Fitting an antibody to a nucleoside diphosphate kinase regulator

An arginine projects from a helix of the target, a nucleoside diphosphate kinase regulator from Rhodospirillales, and meets both chains of the starting antibody Fv. Each verdict here reflects how a model that predicts structures sees the interface, and neither structures nor outcomes come from an experiment.

Target sequence: MNTTPSQGQLPAITLTDTVQERLSELAAAAGDRLPELAEFLERELDRACVVPDDALPPSTVTIGSRVTFVDCDTRQRHTVTLVWPVEEDAMRYRLSIMTPVGAALVGLHTGQSIGWKTRMGAWRRLKVESVR

Starting antibody: VH: EVKLHQSGAELVNPGASVKISCKAPGYPPTSFLAEWVKQRPGHGLEWIGEIDVGSGKTNYNEKFKDKATFTADTSSNTAYMQLSSLTSDDSAVYYCAKTFFYYWGQGTTVTVSS VL: DIELTQSPSSMYASLGERVTITCKASQDVSNVVNWFQQKPGKSPKTLIYHAKRLMDGVPSRFSGSGSGQDYSLIISSLEFEDMGIYYCLQGKSLPLTFGGGTKLELK

Predicted complex (target, then binder):
């Protein structure tokens, strides 16, 4: 291991108790079926600051948030509502938290950026512009 | 809406192959697992396997590893299952389902003539 | 492979009756259990995921319970539209496996 997870360039993220618990369940269910996503989520869960449901700081991405973000590689803006997988609806821009982009967004606040390595080996970077 | 759309019914000869498609509408390409399930009358539901449409990674039920082959077209958000060397035992309704089985396709009936 | 044993394999029930269908796994599946309803000629419809979480649009008379190896689907007050075949699925370990099904018929 050339670096430790605590030395990464990952932004601080904040999750509520409910989101932390349910994401842990989903990561376990994804296990060896979506291993890269599960591993990413497990790292995010290990490093997250967890707060009570009613103590989430404003402008923090959580389930139900309407998020505008920029793909830093293409400069395209996207607006989605972050949802649980069961609530996914691409035609209504409801993005599952169990996707590479959804998993990267959760717990970020406005102005933060995050990069991750996609399943295809490409690096992507996004920046949160607004959270409603 | 979030539904999966499968290709139409197939009537095929023994020994032939058939390719069934399963398309998710909306924004491609995602970490979308396409689950494949077989149902024969009186036999309940059997998991055939799955493919991650984004990465192409597959998991097969060992029972079906010599029968089914999964492929995917990420740009069209479509999964495919090819069934080979068909026999009457392969006559069934084949379903696809989305990640975690939250949503099911409408089914594709395959009938192998004898 | 994890075996799921559903009980009963079939049953008759009266309108308004409380119905319980069980699914026993051969080993711990950590609540990674789904319940499906299938009506004649239709594809399965997901009712419950992760053992106890209700899909949107599913009537509140349906509920799920259990942990470890023992899971149940409960219909608190049976309605005519609830007739069909019910299946459980475990998603904890590959290969994924279904229960044998429970046919629910009106008495």
């Amino acid at each position: 291991m050339n670096t430790t997870p605590s030395q990464g360039q990952l932004p601080a993220i904040t999750l509520t108790d409910t989101v932390q618990e349910r994401l842990s369940e989903l990561a376990a269910a994804a296990g060896d079926r979506l291993p890269e996503l599960a591993e990413f989520l497990e790292r995010e869960l290990d490093r997250a600051c967890v707060v009570p449901d009613d103590a989430l700081p404003p402008s923090t991405v959580t389930i139900g948030s309407r998020v505008t973000f920029v793909d830093c590689d293409t400069r395209q803006r996207h607006t989605v509502t972050l949802v649980w997988p069961v609530e996914e609806d691409a035609m209504r821009y409801r993005l599952s938290i169990m996707t590479p982009v959804g998993a990267a967004l959760v717990g970020l606040h406005t102005g933060q950026s995050i990069g991750w390595k996609t399943r295809m080996g490409a690096w992507r970077r996004l920046k949160v512009e607004s959270v409603r | 809406e979030v539904k999966l759309h499968q290709s139409g019914a197939e009537l095929v000869n023994p020994g032939a192959s058939v390719k069934i498609s399963c398309k998710a509408p909306g924004y491609p390409p995602t970490s979308f697992l396409a689950e494949w399930v077989k149902q024969r009358p009186g036999h309940g539901l059997e998991w055939i396997g799955e493919i991650d449409v984004g990465s192409g990674k597959t998991n097969y039920n060992e029972k079906f590893k010599d029968k089914a082959t999964f492929t995917a077209d990420t740009s069209s958000n479509t999964a495919y299952m090819q069934l080979s060397s068909l026999t009457s035992d392969d006559s069934a309704v084949y379903y696809c389902a989305k990640t975690f089985f939250y949503y099911w396709g409408q089914g594709t009936t395959v009938t192998v003539s004898s | 492979d994890i075996e799921l044993t559903q009980s009963p394999s079939s049953m008759y029930a009266s309108l308004g009756e409380r119905v319980t269908i069980t699914c026993k796994a051969s080993q711990d599946v950590s609540n990674v259990v789904n319940w499906f309803q299938q009506k004649p000629g239709k594809s399965p419809k997901t009712l419950i995921y992760h053992a106890k979480r209700l899909m949107d649009g599913v009537p509140s008379r349906f509920s799920g319970s259990g942990s470890g190896q023992d899971y149940s689907l409960i219909i608190s007050s049976l309605e005519f539209e609830d007739m069909g075949i019910y299946y459980c699925l475990q998603g904890k370990s590959l290969p994924l496996t279904f229960g044998g099904g429970t046919k629910l018929e009106l008495k």

That arginine is Arg33. Antibody residues are marked heavy or light and numbered sequentially along each chain, and all other residues belong to the target. Each variant is compared with the reference, the best design so far.

Heavy p.Asp52Lys reverses the charge of a CDR-H2 aspartate that forms a salt bridge with Arg119. Predicted binding is far weaker. The model finds no convincing placement for the antibody, plausibly because an attraction has become a repulsion between positive side chains.

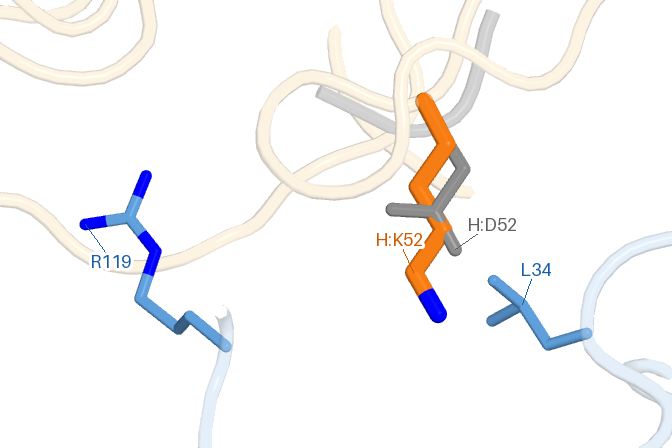
Heavy p.Asp52Lys near target Leu34 and Arg119, with the old side chain gray, the new one orange and target residues blue. Only one of the repeated predictions is pictured each time, with dashes for its possible hydrogen bonds; the text goes by what most predictions agree on, which may be fewer bonds.

Heavy p.Leu33Tyr replaces a CDR-H1 leucine that rests against Arg33 and Leu34. The swap is predicted to weaken binding severely. No reliable pose emerges, so there are no new contacts to inspect, but the rigid ring may be too bulky for this space.

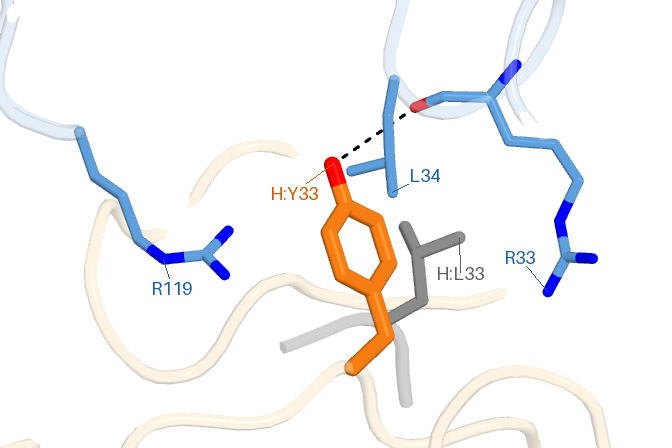
Heavy p.Leu33Tyr with target Arg33, Leu34 and Arg119.

In CDR-H3, heavy p.Phe101Trp enlarges an aromatic residue that has no consistent contact with the target. Predicted binding is stronger, and this variant becomes the reference. The tryptophan only grazes Arg33, but the backbone of heavy Thr99 gains a hydrogen bond to that arginine, while heavy Val2 leaves Glu88 and Asp89. The benefit may be indirect, with the larger ring bracing the loop.

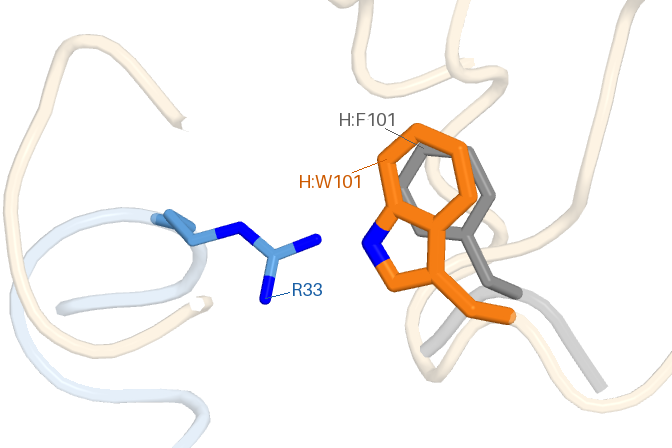
Heavy p.Phe101Trp beside target Arg33.

Light p.Val32Phe changes a CDR-L1 valine that lies against Ala29. The variant is inferior by the score. Phenylalanine touches Ala28 as well as Ala29, so lost contact is not the explanation. Alanines offer a shallow surface, and a large ring may crowd it.

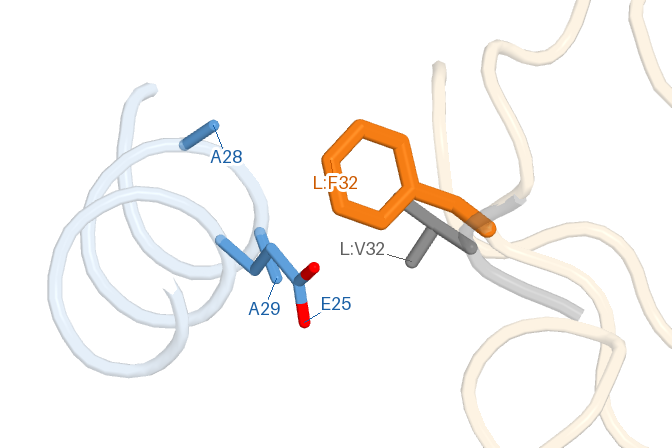
Light p.Val32Phe with target Glu25, Ala28 and Ala29.

Heavy p.Tyr103Leu removes a CDR-H3 tyrosine that hydrogen bonds to the backbone of Val86. This is expected to hurt binding badly. Leucine makes no lasting contact, and the antibody shifts on the target. Shorter and lacking a hydroxyl, it probably cannot anchor the loop as tyrosine does.

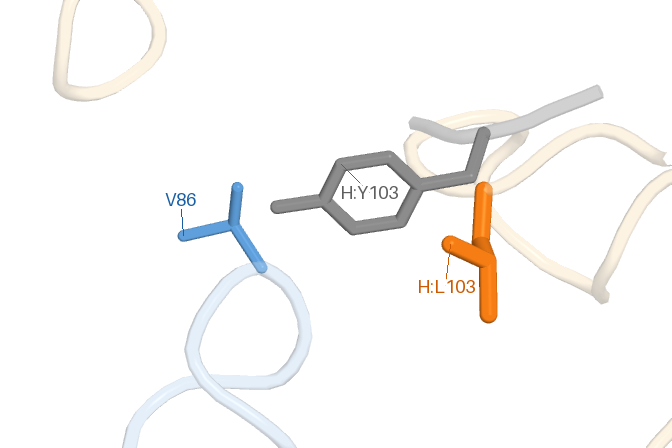
Heavy p.Tyr103Leu near target Val86.

Next door, heavy p.Tyr102Met replaces a ring that packs against Pro85 and Val86. Predicted binding is much weaker. Methionine touches the same residues, but its surroundings rearrange. Heavy Thr99 gives up its bond to Arg33 for contacts with Pro85 and Glu88, and heavy Phe100 loses Leu26 and Pro85. The flat ring seems to organize CDR-H3 in a way that a flexible chain cannot.

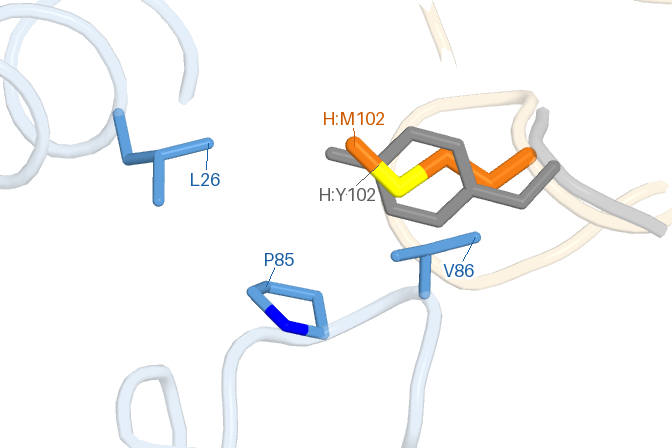
Heavy p.Tyr102Met with target Leu26, Pro85 and Val86.

Light p.His50Asn alters a CDR-L2 histidine that leans on Glu25. The swap is predicted to weaken binding. Asparagine merely brushes Glu25 and Leu26, and added packing between heavy Tyr103 and Val86 does not compensate. The smaller amide likely covers the helix less well than the ring.

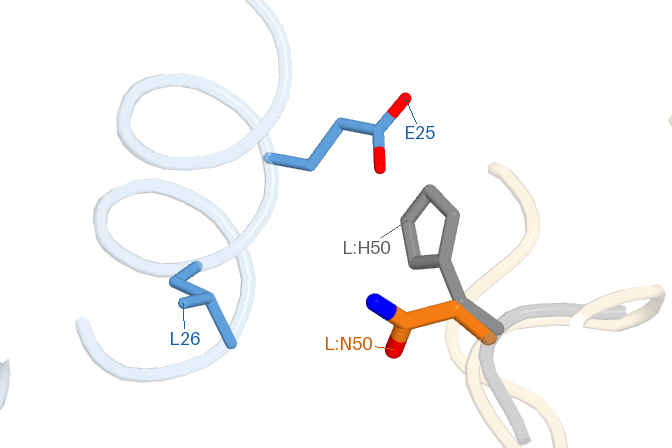
Light p.His50Asn facing target Glu25 and Leu26.

Heavy p.Asn59Tyr changes a CDR-H2 asparagine in only faint contact with Asp32 and Arg33. Predicted binding is essentially unchanged, so the reference stands. Tyrosine finds no steady partner, suggesting that this position lies at the margin of the interface.

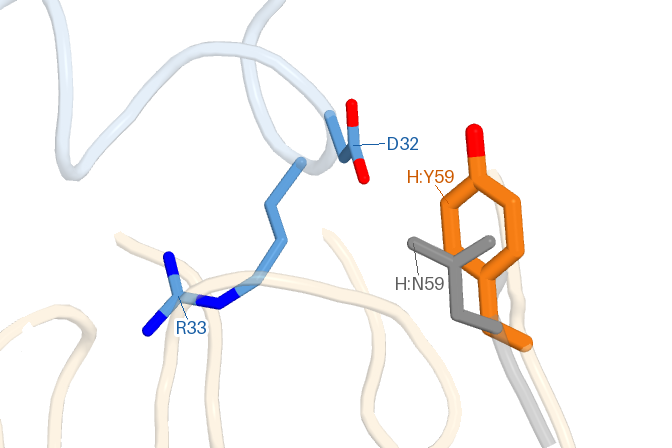
Heavy p.Asn59Tyr near target Asp32 and Arg33.

In CDR-L3, light p.Leu96Gln puts an amide in place of a leucine packed against Arg33. This is expected to hurt binding. Glutamine still touches the arginine, and heavy Tyr103 gains packing with Val86, so the contacts alone do not explain the decline. Arginine has a hydrocarbon stem, which may prefer a nonpolar neighbor.

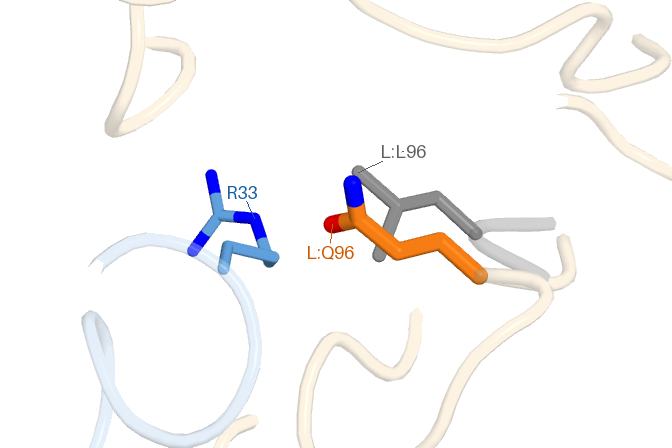
Light p.Leu96Gln against target Arg33.

Heavy p.Thr99Tyr enlarges the CDR-H3 residue whose backbone bonds to Arg33. By the score, the variant is inferior. Tyrosine hydrogen bonds to the backbones of Ala29 and Ala30 and packs against Ala30, Arg33 and Leu34, while light His50 gains a hydrogen bond to Glu25. However, the original backbone bond disappears and light Leu96 loses Arg33. The new contacts apparently come at the cost of the arginine's fit.

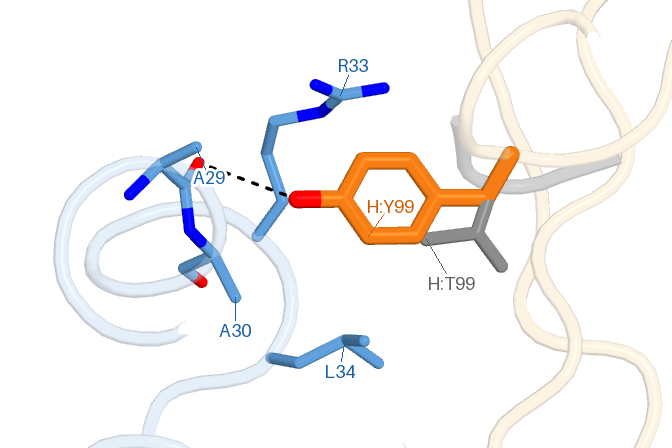
Heavy p.Thr99Tyr with target Ala29, Ala30, Arg33 and Leu34.

Heavy p.Glu50Tyr replaces a CDR-H2 glutamate that both packs against Arg33 and forms a salt bridge with it. Predicted binding is weaker. Tyrosine keeps the packing, but the salt bridge and the heavy Thr99 backbone bond are gone, although heavy Tyr27 picks up Tyr93. A ring is probably a poor substitute for a complementary charge here.

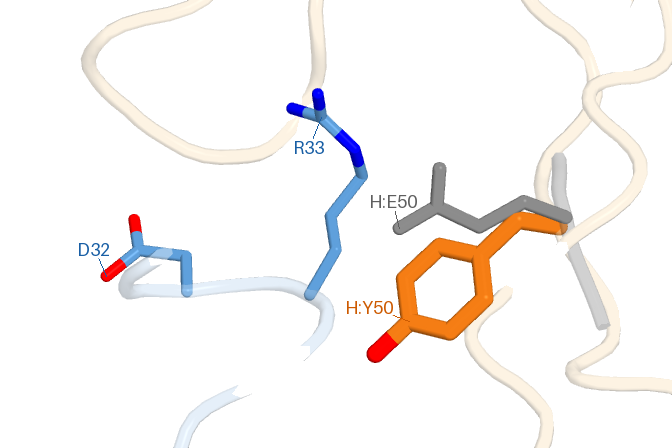
Heavy p.Glu50Tyr with target Asp32 and Arg33.

Heavy p.Gly26Glu adds an acidic side chain where a CDR-H1 glycine skims Ala90 and Met91. The variant is about level with the reference by the score and is not kept. Glutamate only just reaches Ala90, and its charge presumably stays in solvent.

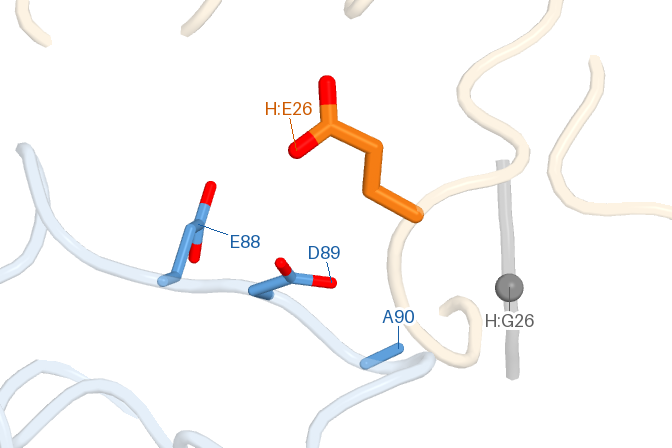
Heavy p.Gly26Glu near target Glu88, Asp89 and Ala90, with the old binder laid onto the new pose.

Heavy p.Leu33Val shortens the leucine that contacts Arg33 and Leu34. The swap is predicted to weaken binding sharply. Valine retains Leu34 but no longer reaches Arg33. Since tyrosine also fares poorly here, the position appears to need leucine's particular size and shape, with hydrophobicity alone being insufficient.

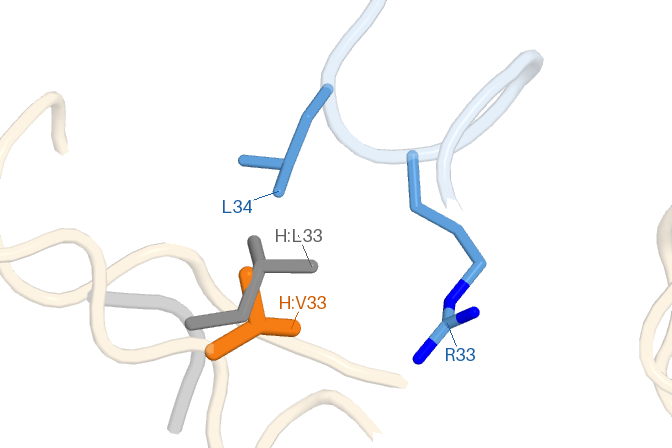
Heavy p.Leu33Val with target Arg33 and Leu34.

Heavy p.Pro29Phe replaces a CDR-H1 proline that makes no regular contact with the target. Predicted binding is far stronger, and this variant, which retains heavy Trp101, becomes the reference. Phenylalanine settles among the target's Phe69, His78, Leu95, Val101 and Trp116. Heavy Tyr27 also gains packing with Tyr93, and heavy Asn77 a hydrogen bond to Arg119. Burying a ring in this previously unused, largely hydrophobic pocket is the likely cause, and removing proline may also free the loop to reach it.

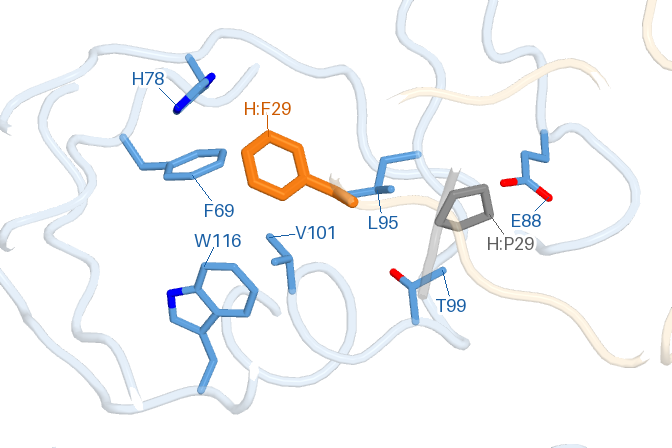
Heavy p.Pro29Phe with target Phe69, His78, Glu88, Leu95, Thr99, Val101 and Trp116.

Heavy p.Lys98Gln neutralizes a CDR-H3 lysine that forms a salt bridge with Glu88. Predicted binding stays about the same, and the lysine is kept. Glutamine has no stable target contact, heavy Phe29 loses Leu95, and heavy Thr74 loses Arg119. The bridge seems to contribute little, perhaps because water competes for both charges.

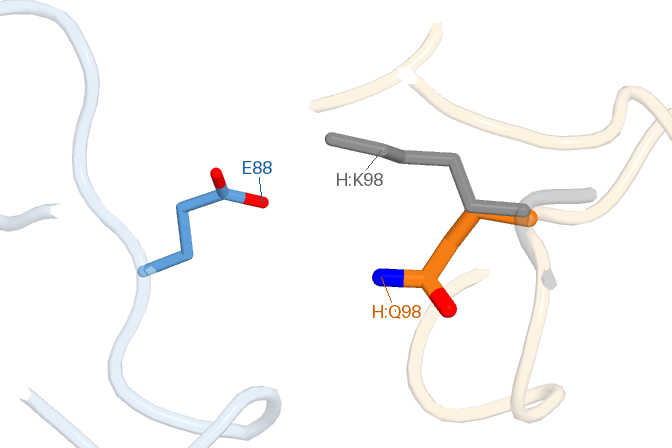
Heavy p.Lys98Gln near target Glu88.

Heavy p.Trp101Leu replaces the tryptophan that lightly touches Arg33. The swap is expected to hurt binding. Leucine makes no persistent contact with the target. Both phenylalanine and leucine fall short of tryptophan here, which fits the idea that its bulk supports the loop, though so slight a contact cannot establish the cause.

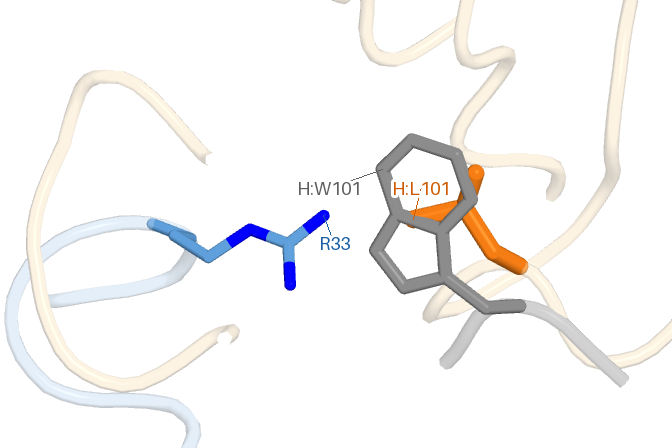
Heavy p.Trp101Leu beside target Arg33.

The best design overall carries heavy p.Pro29Phe + p.Phe101Trp. Its interface is modelled with confidence, and its predicted binding is far stronger than that of the starting antibody.

Final antibody: VH: EVKLHQSGAELVNPGASVKISCKAPGYPFTSFLAEWVKQRPGHGLEWIGEIDVGSGKTNYNEKFKDKATFTADTSSNTAYMQLSSLTSDDSAVYYCAKTFWYYWGQGTTVTVSS VL: DIELTQSPSSMYASLGERVTITCKASQDVSNVVNWFQQKPGKSPKTLIYHAKRLMDGVPSRFSGSGSGQDYSLIISSLEFEDMGIYYCLQGKSLPLTFGGGTKLELK

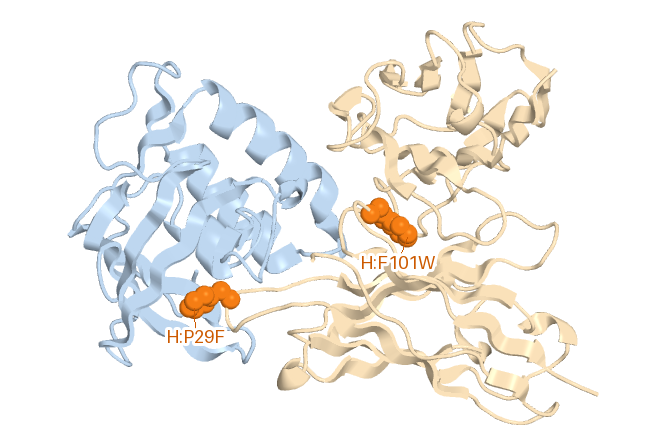
The whole final complex, with the target pale blue, the binder pale orange and the side chains that differ from the start as orange spheres.

The predictions favor a binder that encloses Arg33 with both charge and nonpolar packing. Heavy Glu35 and Glu50 supply salt bridges, heavy Leu33 and light Leu94 and Leu96 supply packing, and heavy Thr99 offers its backbone, apparently helped by tryptophan at heavy 101. They also favor an aromatic ring at heavy 29 for the pocket around Phe69 and Trp116, and tyrosines at heavy 102 and 103 for Pro85 and Val86. Along the helix, compact light Val32 suits Ala29 and light His50 suits Glu25.

The predictions argue against resizing heavy Leu33, adding bulk at heavy 99 or light 32, making light 96 polar, and giving up the acid at heavy 50 or either of those tyrosines. Lysine at heavy 52 is also disfavored, although the original aspartate's bridge to Arg119 is absent from the final model. The swaps tried at heavy 26, 59 and 98 make little difference. Additional contacts are not enough in themselves, and they appear to pay when they fill empty space without disturbing the fit around Arg33.